Stepwise substitutions in a minibinder against a Moraxella HicB-like antitoxin

The target is the HicB-like antitoxin of toxin-antitoxin system domain-containing protein from Moraxella.

Target sequence: MLYPIAILKGGDKTAHGIFFPDVPNLASACDELQDIHKMALECLDVHFSGLVADGEEIPLPTNFDAHTQNSQFDGMMWAWVDVDLSKYDVKSHKINITLPNHLIAKIDEKVAAHKSLYKSRSNYLAQLAMADLA

Starting binder sequence: MKRRRRVKIIGRMYYEGFVEELREEGLLGKLSEDELFERFAEFLDENTVNKPHDERYYRIVFKSFLEFLAQ

Backbone model:
């Protein structure tokens, strides 16, 4: 799963800031630019491991175009880190739900039209629920 | 009262530590947003290992803290 990071390059004697636009309540910093990718992955692993231990859901990446339009990150460097979420997803359960047929059809159309954002019907519903519950 | 260790990762436990510091000083709920920001910026300076000294870093992390409080 690809998570964007925003990097605020530090000055001569200061660390570089690392922000995670899709991950609430998380920020980090790094002394050396060449270590940013390693620090970002370590930071996400520590944070996601803590979420799993607390029985909380892992936040999923959302619309990256919205992040690039957020003036708070203007002039920052963008990078992506690939997080293997399979090690955190051990708590998923299959459930049966009943939805109106026209709603199911609309959801399936949206998933098919935005395959880079939505993995499946279930993933769409999980992302929407996470966005509202956050 | 324990002193907080300097950290590289700013997350929920870090924000909880700041809230507890305010509570112990009797300041919880008594600061304007500007006063709260100044206290939060001081907390960052005292409790994190090296960070940007750019106001943008402080403001983004402070906004994240305010979102944490609103939960």
């Amino acid at each position: 799963m690809l998570y964007p990071i925003a990097i605020l390059k530090g000055g001569d004697k200061t660390a570089h800031g690392i922000f995670f636009p899709d991950v609430p309540n998380l920020a980090s910093a790094c002394d050396e630019l060449q270590d940013i990718h390693k620090m970002a992955l370590e930071c996400l692993d520590v944070h996601f491991s803590g979420l799993v231990a607390d029985g909380e859901e892992i936040p999923l990446p959302t619309n990256f175009d919205a992040h690039t339009q957020n003036s708070q990150f203007d002039g920052m460097m963008w990078a992506w880190v690939d997080v293997d979420l399979s090690k955190y997803d051990v708590k998923s359960h299959k459930i049966n739900i009943t939805l109106p047929n026209h709603l199911i059809a609309k959801i399936d159309e949206k998933v098919a039209a935005h395959k880079s954002l939505y993995k499946s019907r279930s993933n769409y519903l999980a992302q929407l629920a996470m966005a509202d519950l956050a | 009262m324990k002193r907080r260790r300097r950290v590289k990762i700013i997350g929920r436990m870090y924000y909880e530590g700041f809230v507890e510091e305010l509570r112990e000083e009797g300041l919880l709920g008594k600061l304007s947003e500007d006063e709260l920001f100044e206290r939060f910026a001081e907390f960052l300076d005292e409790n994190t290992v090296n960070k940007p000294h750019d106001e943008r870093y402080y403001r983004i992390v402070f906004k994240s803290f305010l979102e944490f409080l609103a939960q």

Every structure and effect reported here comes from a computed prediction of the interface, not from measurement.

Step 1 substitutes I to V at position 60, in binder helix 3, where isoleucine rests against target F19 and Q72. The prediction is essentially unchanged, and the starting design remains the running best. Valine reaches both residues, so the extra carbon of isoleucine seems dispensable.

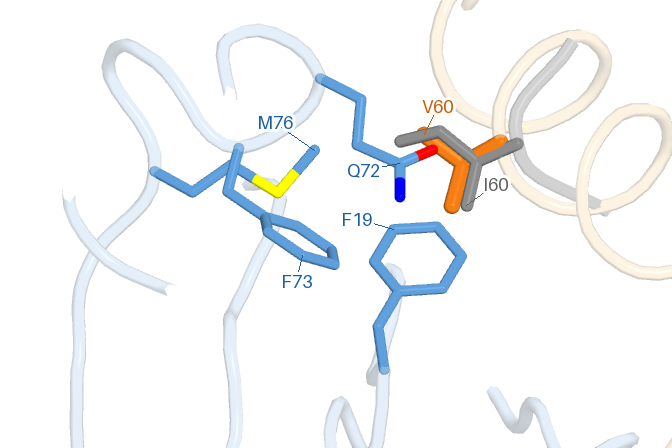
I to V at position 60 near target F19 and Q72, with the old side chain gray, the new one orange and target residues blue. Dashes in these pictures mark polar contacts in a single prediction; the text follows the consensus of the predictions, so the two can differ.

Step 2 makes N to F at position 50, a loop residue that hydrogen bonds to target D31. The variant comes out far ahead in the prediction and becomes the running best. The ring lies against target A29 and C30, while binder K8 and K51 gain contacts and binder P52 loses some. Covering this small nonpolar patch is probably worth more than the hydrogen bond.

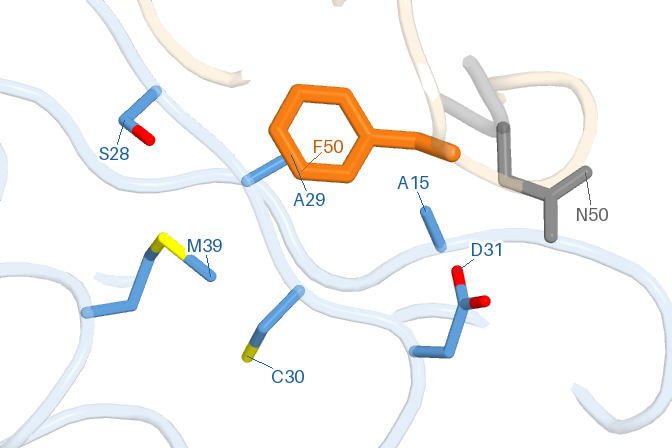
N to F at position 50, with target A29, C30 and D31.

Step 3 combines R to K at position 12, H to F at 53, Y to F at 57 and S to A at 64. In helix 1, binder R12 forms salt bridges with target D54 and E56, while the loop histidine grazes target T14, A15 and A29. In helix 3, the tyrosine covers target G17, F19 and A29 and bonds to the S28 backbone, and the serine brushes target N25.

The predicted effect is positive, and all four are carried forward. Binder F53 settles against target A15 and A29, binder F57 keeps target G17 and F19, and the lysine retains the bridge to target E56. Better nonpolar coverage is a plausible cause, though no single substitution can be credited.

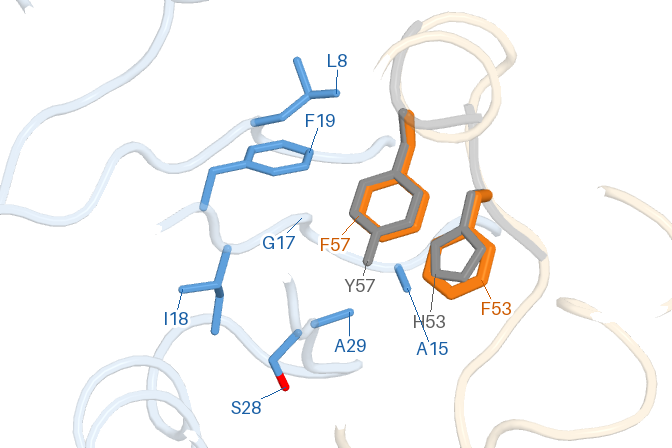
Y to F at position 57 and H to F at 53, with target A15, G17, F19 and A29.

Step 4 tries G to P at position 11, a loop residue at the edge of target N25 and L26. It comes out behind in the prediction and is dropped. Proline makes the same faint contacts, but binder V61 leaves target F19. The loop may need the backbone freedom of glycine.

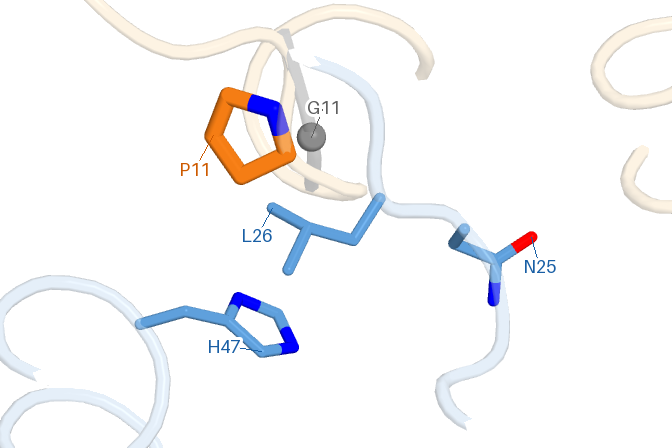
G to P at position 11, with target N25, L26 and H47.

Step 5 makes Y to Q at position 15, F to H at 50, R to E at 56 and V to I at 61. The helix 1 tyrosine leans on target N25 and bonds to its backbone, and the phenylalanine covers target A29, C30 and M39. In helix 3, the arginine touches target L8 and bonds to the Q72 and D74 backbone, while the valine meets target F19.

The predicted effect is negative, so the running best stands. Histidine keeps only target A29, glutamate loses the backbone bonds, and isoleucine scarcely reaches target F19. Glutamine bonds to target N25 but no longer lies against it. Any of these losses could contribute.

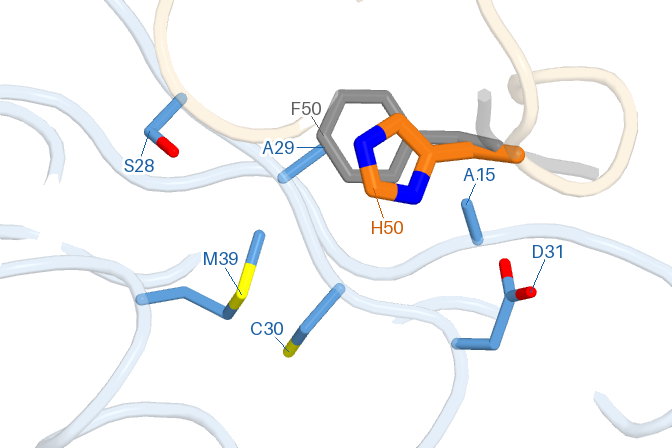
F to H at position 50, with target A29, C30 and M39.

Step 6 tests R to Q at position 56 alone, replacing the arginine that reaches target L8, Q72 and D74. The variant comes out level in the prediction and is not kept. Glutamine touches only target L8, suggesting that the backbone hydrogen bonds add little.

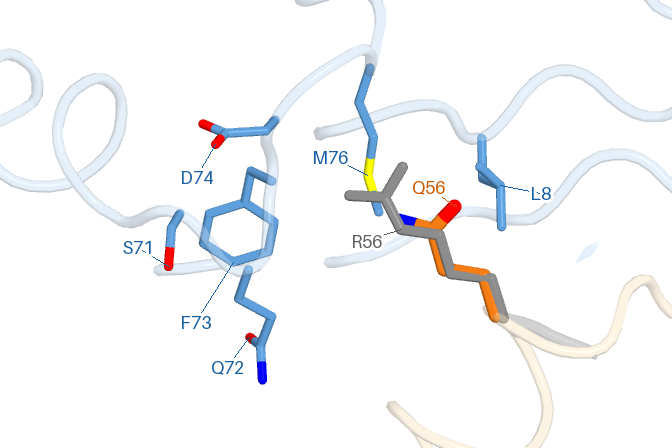
R to Q at position 56, with target L8, Q72 and D74.

Step 7 changes four loop residues: I to A at position 9, F to Y at 50, K to R at 51 and D to N at 54. On the target, the isoleucine touches C43 and V46, the phenylalanine A29, C30 and M39, and the lysine T14, A15 and D31. The aspartate bonds to target T14.

The predicted effect is neutral, and the running best stays. Alanine and tyrosine preserve the existing contacts, and tyrosine adds a bond to the target A29 backbone. Arginine gains a salt bridge to target E32, while asparagine loses the bond to target T14. Gains and losses may cancel, or each may be small.

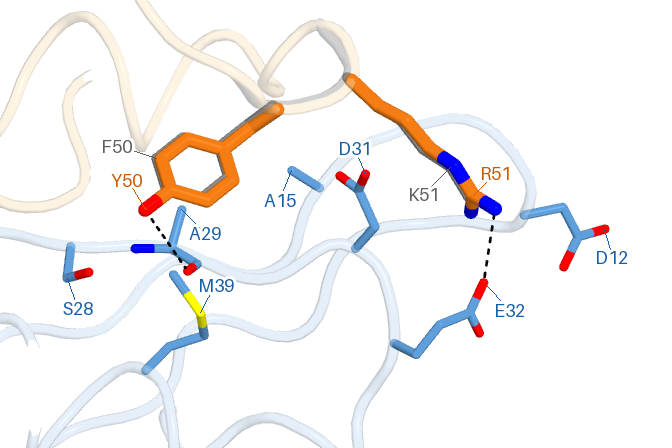
K to R at position 51 and F to Y at 50, with target A29, D31 and E32.

Step 8 makes F to I at position 57, A to K at 64, F to L at 68 and Q to R at 71, in helix 3 and the tail beyond it. Binder F57 covers target G17 and F19, and the other three skim target N25. The variant comes out far behind in the prediction and is discarded. Isoleucine still meets both partners and adds target L8, so the contacts explain little. A flat ring may fit better over the target glycine, or lysine may be too large for position 64.

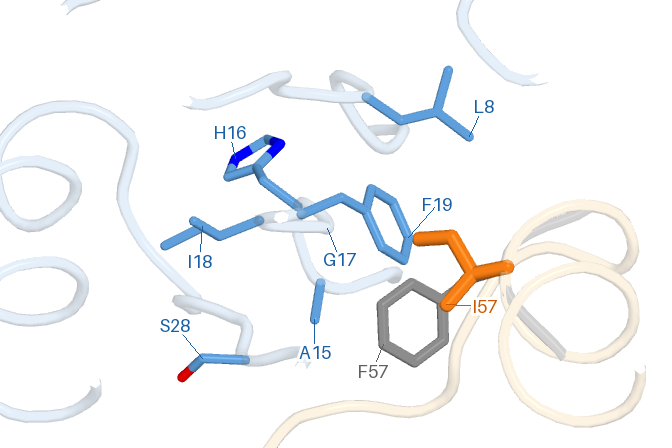
F to I at position 57, with target L8, G17 and F19.

Step 9 joins G to P at position 11, M to E at 13 and R to Q at 56. The glycine grazes target N25 and L26, the helix 1 methionine has no lasting partner, and the arginine reaches target L8, Q72 and D74. The predicted effect is negative, and none is kept. Glutamine holds the arginine's contacts here, while glutamate lands near the like charge of target D54. Repulsion is possible, but the proline was already unfavorable alone.

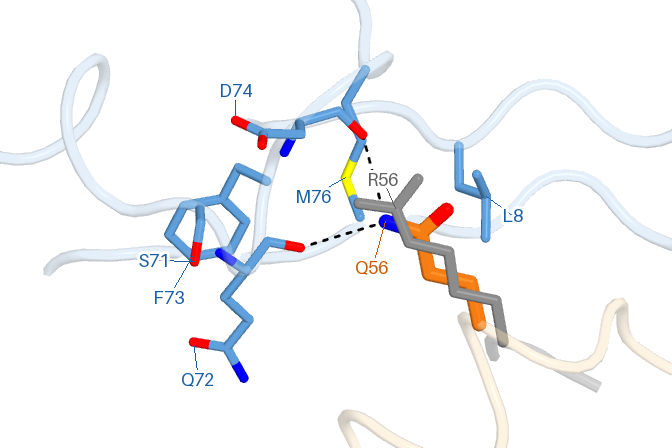
R to Q at position 56, with target L8, Q72, F73 and D74.

Step 10 substitutes R to K at position 56, again replacing the arginine beside target L8, Q72 and D74. The prediction hardly moves, leaving the running best in place. Lysine keeps target L8 and the bond to the target D74 backbone. As with glutamine, the arginine head group appears unnecessary.

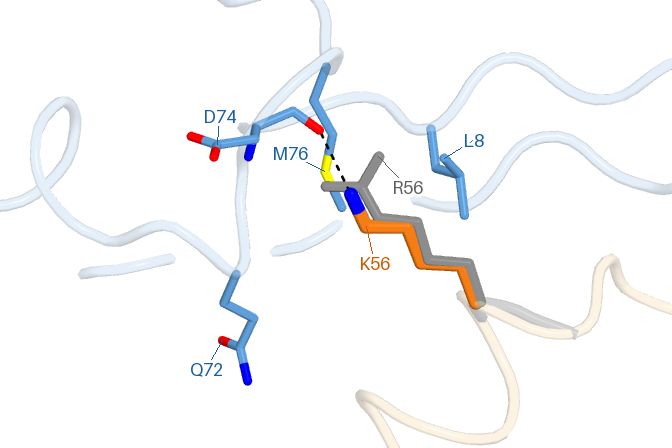
R to K at position 56 near target L8, Q72 and D74, with the old binder laid onto the new pose.

Step 11 makes K to T at position 8, I to G at 10, L to E at 28 and F to P at 53, all in loops. The lysine bonds through its backbone to target S28, touches M39 and pairs with E42. The isoleucine lies on target A27, with a hydrogen bond between their backbones. The leucine has no stable target contact, and the phenylalanine covers target A15 and A29.

This set comes out behind in the prediction and is dropped. The loop appears to slip by one residue: binder V7 and I9 take over the bonds to target S28 and A27, and binder I9 leaves target C43 and V46. Proline only brushes the target. Either the slip or the missing ring could be responsible.

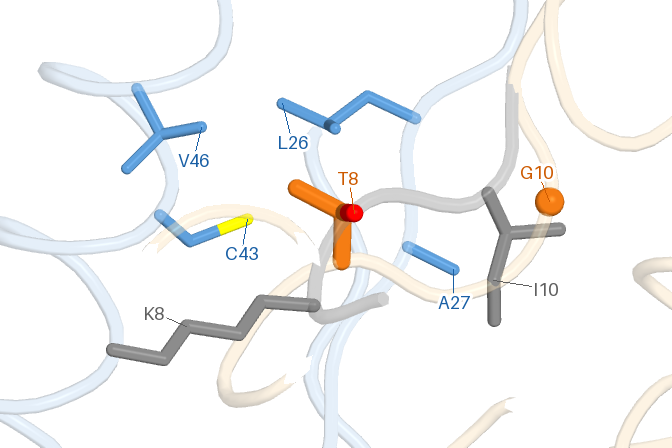
K to T at position 8 and I to G at 10 near target L26, A27 and C43, with the old binder laid onto the new pose.

Step 12 combines I to V at position 10, R to L at 56, F to S at 57 and I to R at 60. Binder I10 pairs with target A27, and the three helix 3 residues together contact target L8, G17, F19, Q72 and D74. The predicted effect is strongly negative, and the running best is retained. The variant cannot be placed reliably on the target, so its contacts are unknown. Putting two polar side chains beside target F19 plausibly dismantles a nonpolar anchor.

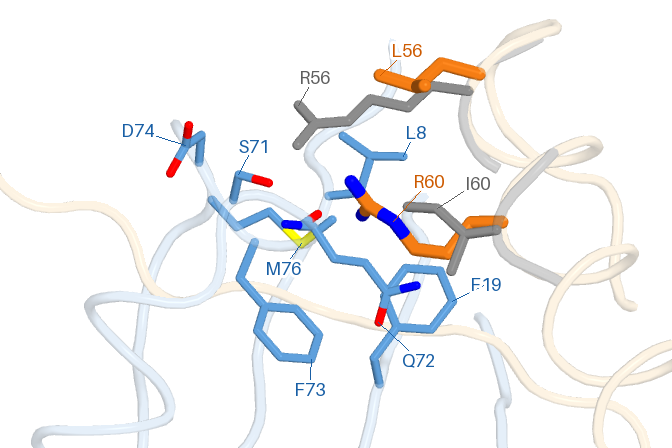
I to R at position 60 and R to L at 56 near target L8, F19 and Q72, with the variant laid onto the earlier design's pose.

Step 13 makes K to N at position 8, I to E at 9 and R to K at 23. The lysine engages target S28, M39 and E42, the isoleucine touches target C43 and V46, and the helix 1 arginine has no regular target partner.

The variant comes out ahead in the prediction and is the new running best. Glutamate lies along target L26, C43, V46 and H47 and hydrogen bonds to that histidine. Asparagine gives up the bridge to target E42, while binder K51 gains one to target E32. Glutamate may suit this site by combining a nonpolar stem with a polar tip, although its effect is not isolated.

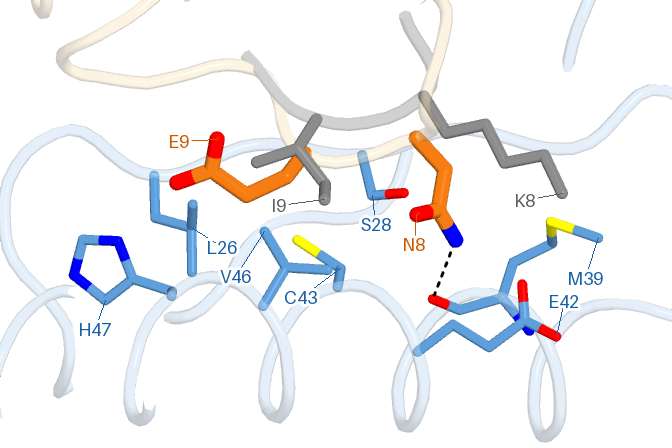
I to E at position 9 and K to N at 8, with target S28, C43, V46 and H47.

Step 14 tries N to T at position 8, E to I at 9, D to N at 45 and A to W at 64. The asparagine meets target S28 and M39, the glutamate bonds to target H47, and the alanine now rests on target N25. The helix 2 aspartate makes no persistent target contact.

The prediction puts this variant far behind, and it is set aside. Threonine keeps the asparagine's contacts, isoleucine loses target L26 and H47, and tryptophan spreads over target F19, N25, L26 and Q72. Binder Y15 stops resting on target N25. Because earlier running bests carried isoleucine at position 9, crowding by tryptophan may account for much of the drop.

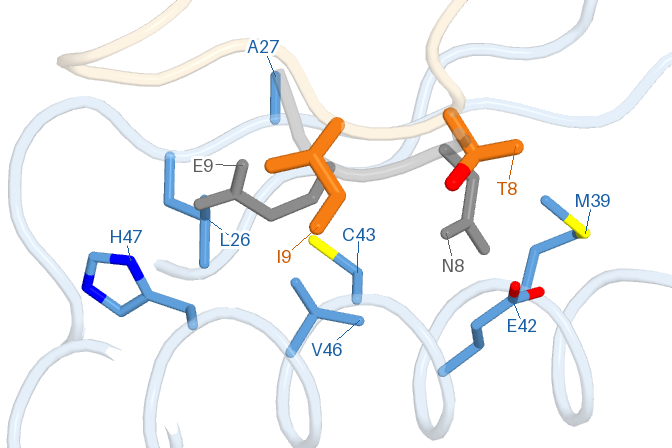
E to I at position 9 and N to T at 8, with target M39, C43, V46 and H47.

Step 15 substitutes F to P at position 50, removing the ring that covers target A29 and C30. The predicted effect is about neutral, and phenylalanine stays. Proline merely grazes target D31, but binder V49 moves onto target A29 and C30. Covering the patch therefore seems to matter more than which residue does it.

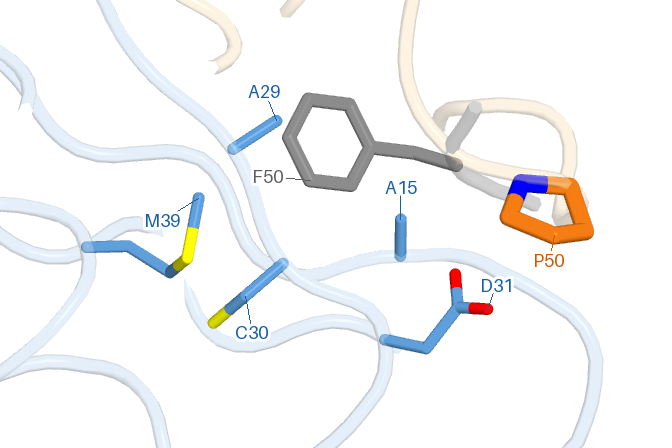
F to P at position 50, with target A29, C30 and D31.

Step 16 makes E to G at position 9, F to Y at 53, D to S at 54 and F to A at 68. In that order, the old residues contact the target around C43 and H47, at A15 and A29, at T14, and faintly at N25. The variant comes out far behind in the prediction and is not kept. Tyrosine preserves the ring's contacts, but the bonds to target H47 and T14 disappear. Glycine leaves its site nearly empty and may loosen the loop, a likely but unproven cause.

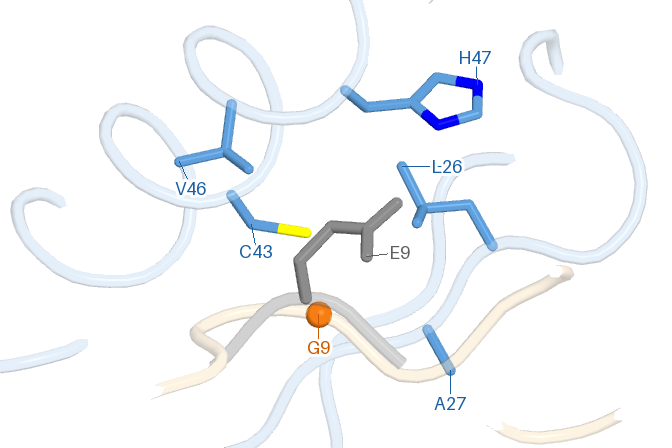
E to G at position 9, with target L26, C43, V46 and H47.

The overall best is the design from step 13, which comes out far ahead of the start in the prediction and has a confidently modelled interface. It carries binder N8, E9, K12, K23, F50, F53, F57 and A64, from steps 2, 3 and 13.

Final binder sequence: MKRRRRVNEIGKMYYEGFVEELKEEGLLGKLSEDELFERFAEFLDENTVFKPFDERFYRIVFKAFLEFLAQ

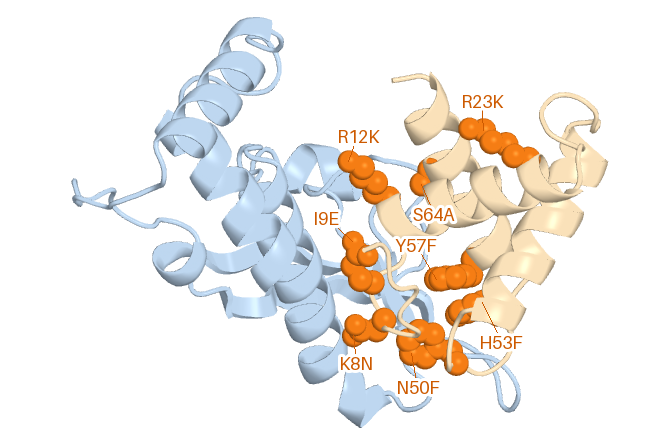
The final complex, with the target pale blue, the binder pale orange and side chains that differ from the start as orange spheres.

The predictions most clearly favor nonpolar cover over target A29 and C30, supplied by phenylalanine at binder position 50 or by its neighboring valine. With less certainty, because the substitutions came in groups, they favor phenylalanine at 53 over target A15 and A29, phenylalanine at 57 over target G17 and F19, and glutamate at 9 reaching target H47. The favored designs also keep backbone bonds from binder positions 8 and 10 to target S28 and A27. Isoleucine or valine serves at position 60, and arginine, lysine or glutamine at 56.

The predictions disfavor proline at binder position 11. They also disfavor combinations that put glycine at 9 or 10, a large side chain at 64, or polar residues at 57 and 60.